The target is a bacterial Sel1 repeat family protein, or possibly one domain of it: MECPRCGCELSILEMISRMAEKELFLSKESLVNGDIPAAVYHAGKSWHLKKSPEAARLAFLSALATGDFEQAGRWYLRDCGQGCEV

The starting design is a 77-residue minibinder: QSILDAEKVLEDVESGEKVERLASLSAGDNSLEVYRYKDSGIRFIVIRFGDDVFVFDPASAKKSSKYREFLKIFVNQ

The site is almost entirely helical and largely hydrophobic. The binder's strands lie against target Phe60, Leu64, Phe69 and Tyr76, and its second helix also meets Phe69. Its third helix runs past target Leu61, Leu64 and Ala65 to Lys28, Leu31 and Val32. All structures and binding effects here are computational predictions, with no experimental measurement behind them.

The first design carries F44Y, in the binder's third strand, where Phe44 only grazes target Phe69. The mutation is predicted to be damaging. Tyr44 makes no steady target contact, and binder Leu32 loses target Phe60, so the added hydroxyl may disturb how the sheet sits.

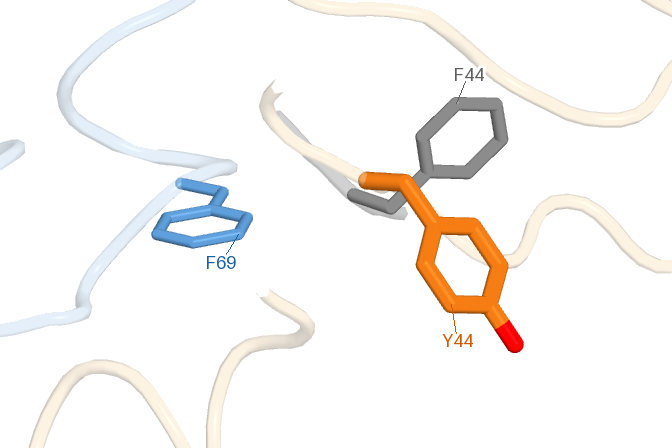
F44Y beside target Phe69, with the old side chain gray, the new one orange and target residues blue. Throughout, dashed lines are the polar contacts of just the one model drawn; only those that persist from model to model count as bonds in the text.

A23R changes an alanine in the first strand that rests against target Phe60 and Tyr76. This too is predicted to be damaging. Arginine touches the same rings, but a long, charged side chain probably suits this aromatic surface less well than a methyl group.

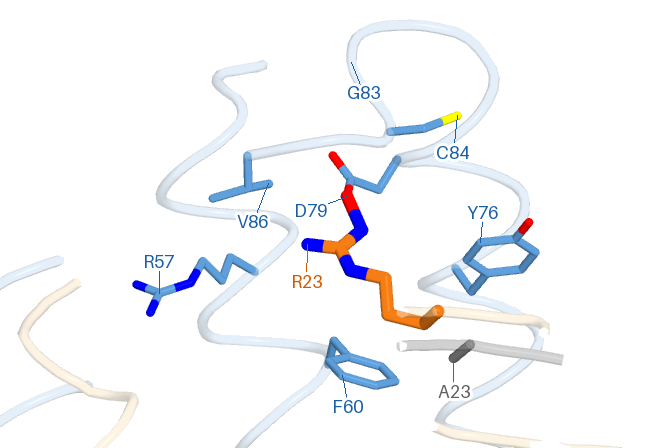
A23R with target residues including Phe60, Tyr76 and Asp79.

In the third helix, V75L replaces a valine that contacts target Lys28 and Leu31. The prediction is that it is severely damaging, and the binder no longer finds a reliable placement. Leucine is also hydrophobic, which suggests that shape matters here and its extra reach is hard to accommodate.

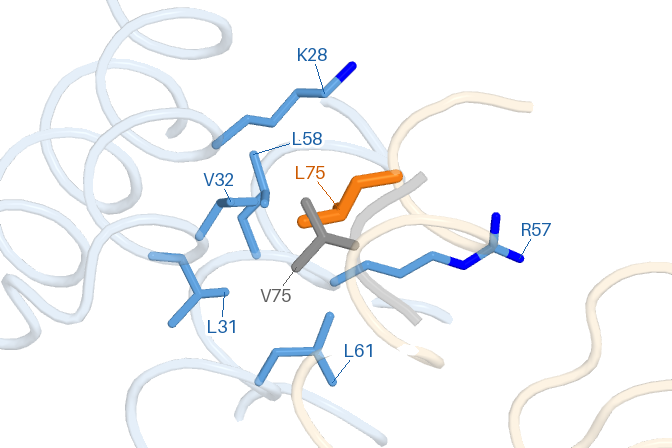
V75L with target residues including Lys28, Leu31 and Val32.

Phe56, in the fourth strand, only brushes target Phe69. Mutating it, F56T, is predicted to be damaging. Threonine keeps the same marginal contact, so the interface offers no explanation; the ring may support the binder's own core.

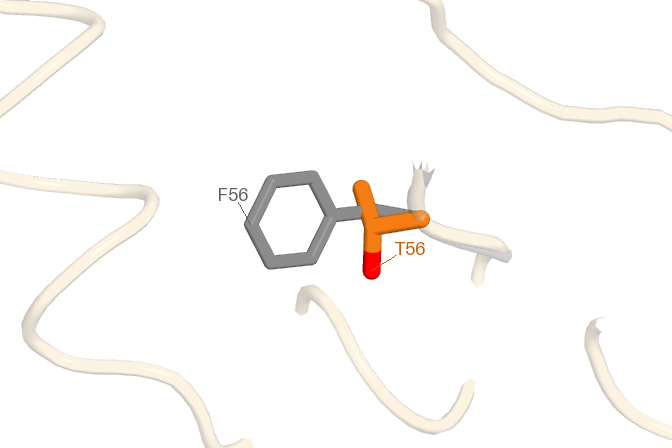
F56T, with no target residue close enough to draw.

Q77W alters the binder's C-terminal residue, a glutamine in faint contact with target Arg57. It is predicted to be damaging, even though the tryptophan now lies against Arg57. Why is unclear, but an added contact does not guarantee a better design.

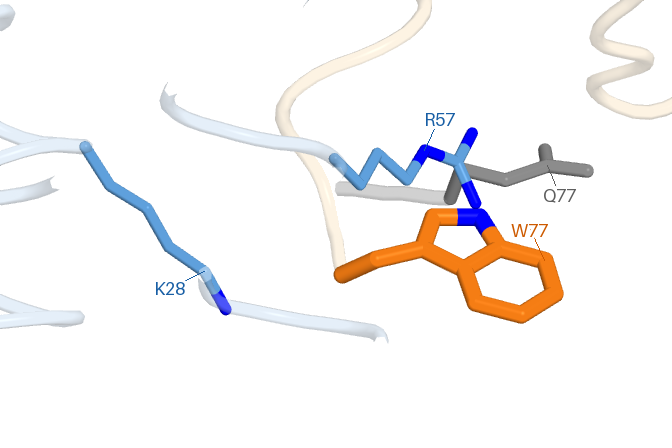
Q77W with target Lys28 and Arg57.

V34L lengthens a valine in the second strand that touches target Phe60. The mutation is predicted to be advantageous, and this becomes the best design so far. Leu34 contacts target Phe69 instead, binder Tyr67 also gains Phe69, and binder Leu25 lets go of target Arg57. The longer side chain probably completes the hydrophobic packing around Phe69.

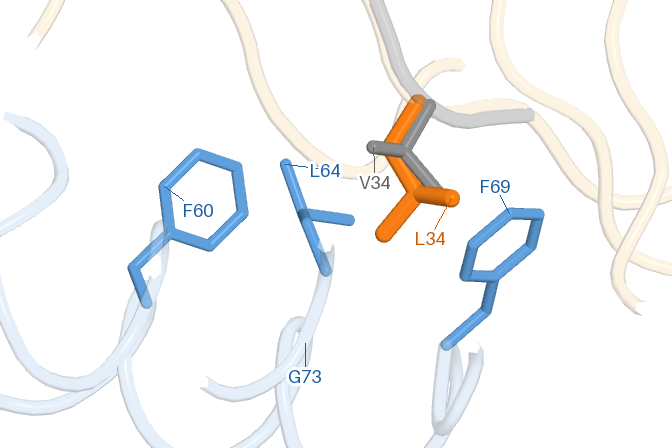
V34L with target Phe60, Leu64, Phe69 and Gly73.

With Leu34 carried forward, S26I changes a first-strand serine that has no steady target contact. It is predicted to be tolerated, with no real change, and is not kept. Isoleucine does not engage the target either, which likely explains the indifference.

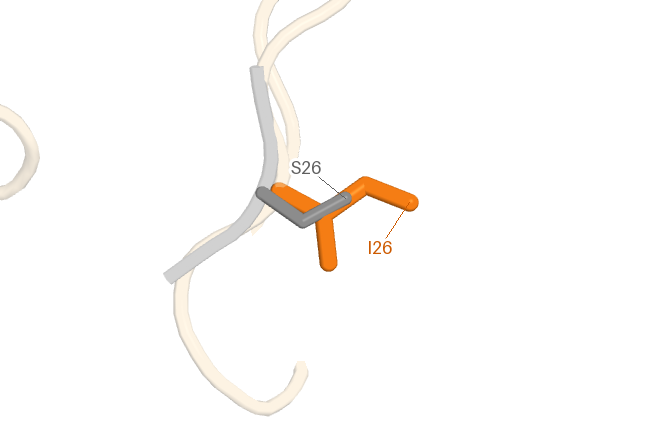
S26I, with no target residue near enough to show.

The next design combines D57Q and F74I. Binder Asp57, in a loop, grazes target Phe69, while Phe74, in the third helix, sits on target Leu61. Together they are predicted to be strongly damaging. Both new residues keep those contacts, and binder Val75 gains Leu61, so the contacts do not explain the loss. Removing either the ring or the charge could be responsible.

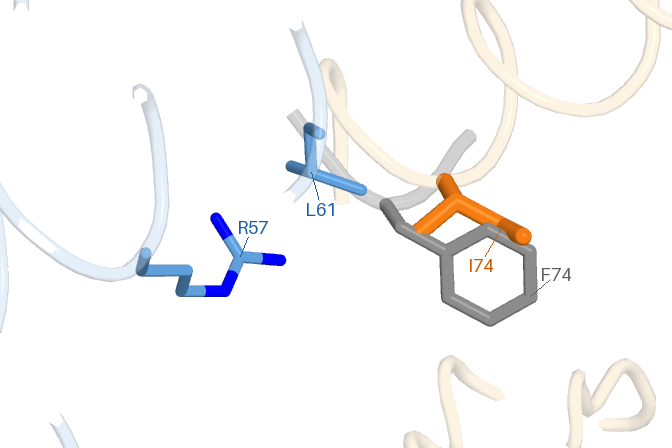
F74I with target Arg57 and Leu61.

Y67L replaces a third-helix tyrosine that hydrogen-bonds to the backbone of target Leu64 and contacts Leu64 and Phe69. The prediction is that it is tolerated, leaving the best design so far in place. Leu67 hardly reaches Leu64, but the neighbors adjust: binder Pro58 gains target Gly67, binder Lys62 gains target Thr66, and binder Leu71 moves from target Leu64 to Leu61, which binder Leu25 releases. The hydrogen bond seems dispensable, perhaps because this repacking compensates.

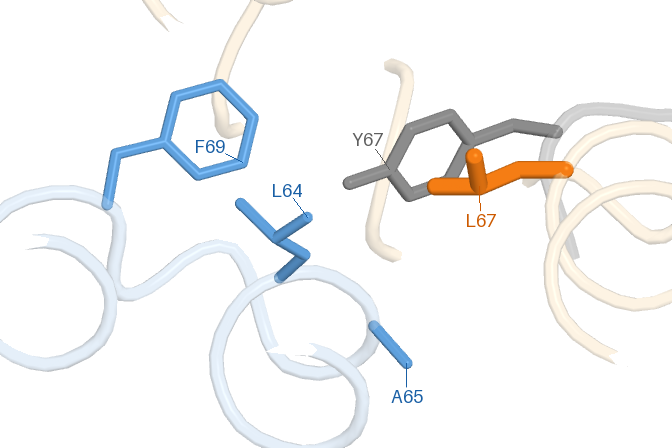
Y67L with target Leu64, Ala65 and Phe69.

I45V trims a third-strand isoleucine lying against target Leu64 and Phe69. This is predicted to be tolerated, without a gain, so Ile45 stays. Valine keeps Phe69 and loses Leu64, while binder Leu25 regains target Arg57. A slightly smaller branched side chain appears sufficient.

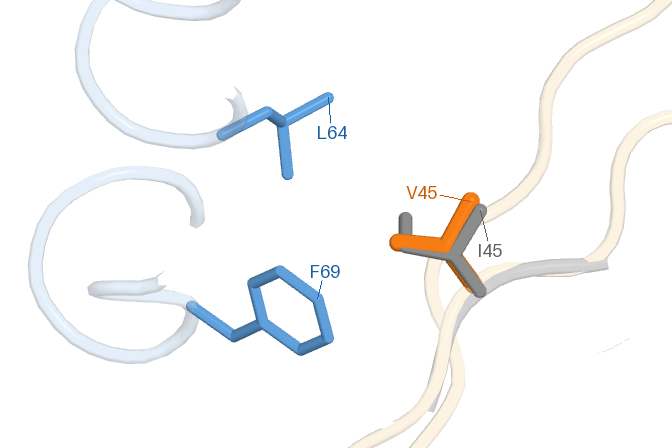
I45V with target Leu64 and Phe69.

Binder Leu71, in the third helix, contacts target Leu64 and Ala65. The mutation L71W is predicted to be severely damaging, and no dependable binding mode emerges. The indole is probably too bulky for a position so close to the target helix.

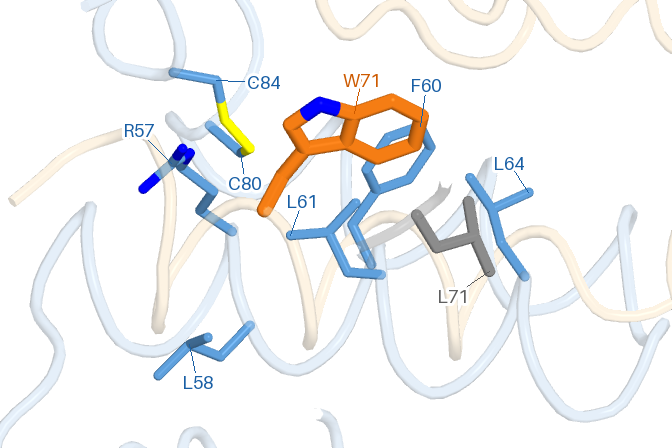
L71W laid onto the earlier design's pose, with target residues including Phe60, Leu61 and Leu64.

L25H and Y67R come together. In the best design so far, Leu25 in the first strand touches target Phe60, Leu61 and Cys84, and Tyr67 holds target Leu64 and Phe69. The pair is predicted to be highly damaging, with the binder's placement left uncertain. Both put polar groups against hydrophobic surface, a plausible cause, though their effects cannot be separated.

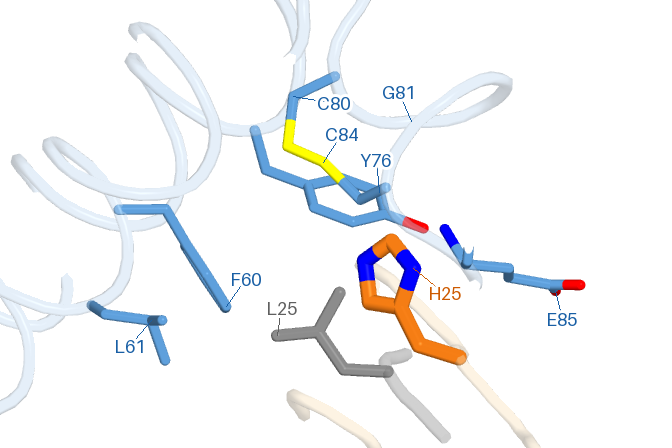
L25H laid onto the earlier design's pose, with target residues including Phe60, Leu61 and Cys84.

V75E returns to the valine against target Lys28 and Leu31. It is predicted to be severely damaging, again without a reliable docked arrangement. Glutamate might seem a partner for Lys28, but taken with the leucine result, this suggests that the spot needs a compact, nonpolar side chain.

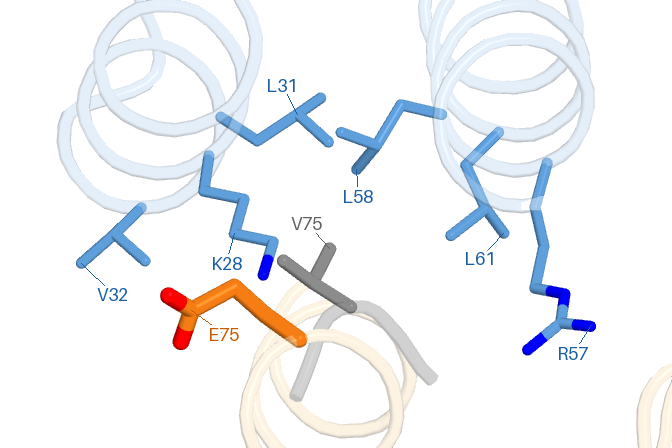
V75E with target residues including Lys28, Leu31 and Arg57.

A23S adds a hydroxyl to the alanine against target Phe60 and Tyr76. The prediction is that it is damaging. Serine retains both contacts, so the cost may lie in burying a polar group against the rings.

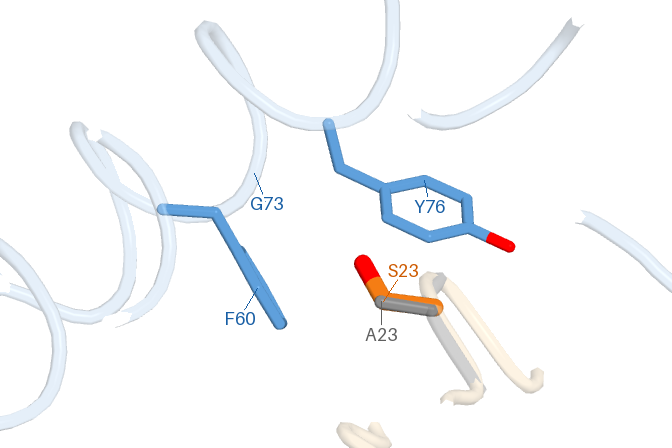
A23S with target Phe60, Gly73 and Tyr76.

Y67F and F74W both alter the third helix, where Tyr67 contacts target Leu64 and Phe69 and hydrogen-bonds to the Leu64 backbone, and Phe74 rests on target Leu61. The combination is predicted to be advantageous and becomes the best design so far. Phe67 keeps only the packing against Leu64. Trp74 stays on Leu61 and adds a backbone hydrogen bond with target Arg57. Binder Pro58, Lys62, Leu71 and Leu25 shift as they did with Y67L. The larger ring at 74 may seat the helix better, but neither mutation is tested alone, so the credit belongs to the pair.

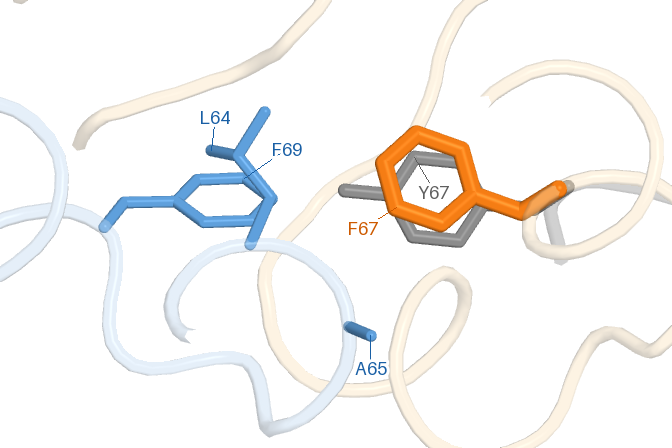
Y67F with target Leu64, Ala65 and Phe69.

On that background, A23I enlarges the alanine facing target Phe60 and Tyr76. It is predicted to be damaging. Isoleucine keeps both rings, binder Arg43 gains a salt bridge to target Glu70, and binder Leu71 regains target Leu64, but binder Ser24 loses its backbone hydrogen bond with Tyr76. The extra bulk may displace the strand. Across the variants here, the position seems to need both small size and nonpolar character.

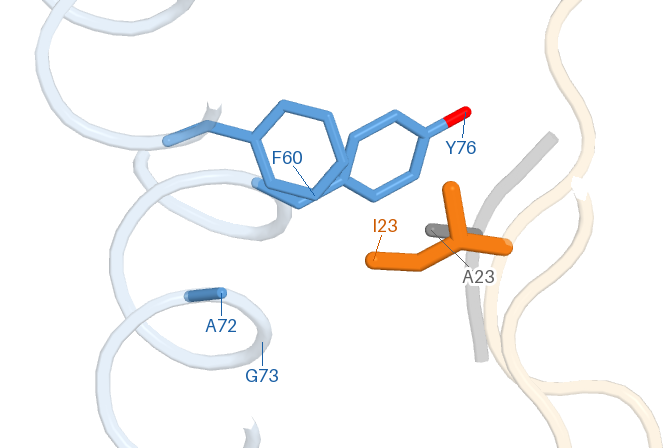
A23I with target Phe60, Ala72, Gly73 and Tyr76.

L22M is paired with L32Y. Leu22, in the first strand, skims target Tyr76, and Leu32, in the second, contacts target Phe60 and Leu64. The prediction is that the pair is strongly damaging. Met22 remains marginal, while Tyr32 loses Phe60 and scarcely meets Leu64. Binder Leu25 gains Tyr76, but binder Arg68 loses target Ile36, and binder Gln77 its backbone hydrogen bond with target Arg57. A poorly fitting tyrosine is a plausible cause, although it is not isolated.

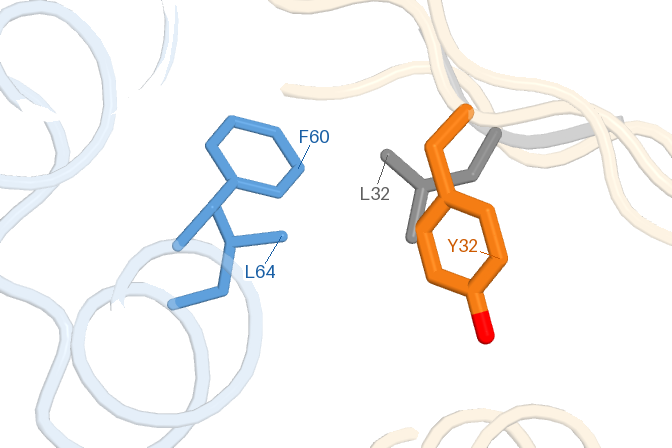
L32Y with target Phe60 and Leu64.

The best design overall carries V34L, Y67F and F74W. It is predicted to be far better than the start, with a confidently modelled interface: QSILDAEKVLEDVESGEKVERLASLSAGDNSLELYRYKDSGIRFIVIRFGDDVFVFDPASAKKSSKFREFLKIWVNQ

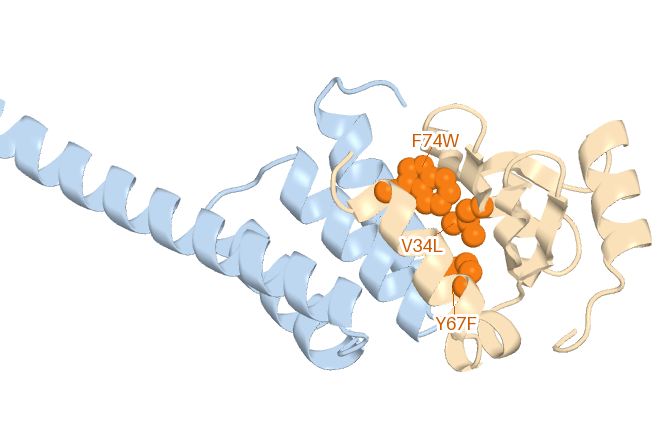
The final complex, target in pale blue and binder in pale orange, with side chains that differ from the start as orange spheres.

For this target, the predictions favor closely fitted hydrophobic side chains over Phe60, Leu61, Leu64 and Phe69. On the binder's sheet, that means alanine at 23 against target Phe60 and Tyr76, leucine at 34 reaching Phe69, and isoleucine or valine at 45. Leucines at 25 and 32 are worth retaining, though they are only changed in pairs. On the third helix, the predictions favor leucine at 71, valine at 75, and phenylalanine at 67 together with tryptophan at 74. Hydrogen bonds involving target Val32, Arg57 and Tyr76 border this patch, while the one to Leu64 appears optional.

The predictions argue against extra bulk at binder positions 23, 71 and 75, and against polar or charged groups at 23 and 75. They also favor leaving binder Phe44, Phe56 and Gln77 alone, since even residues at the margin of the interface can be costly to change.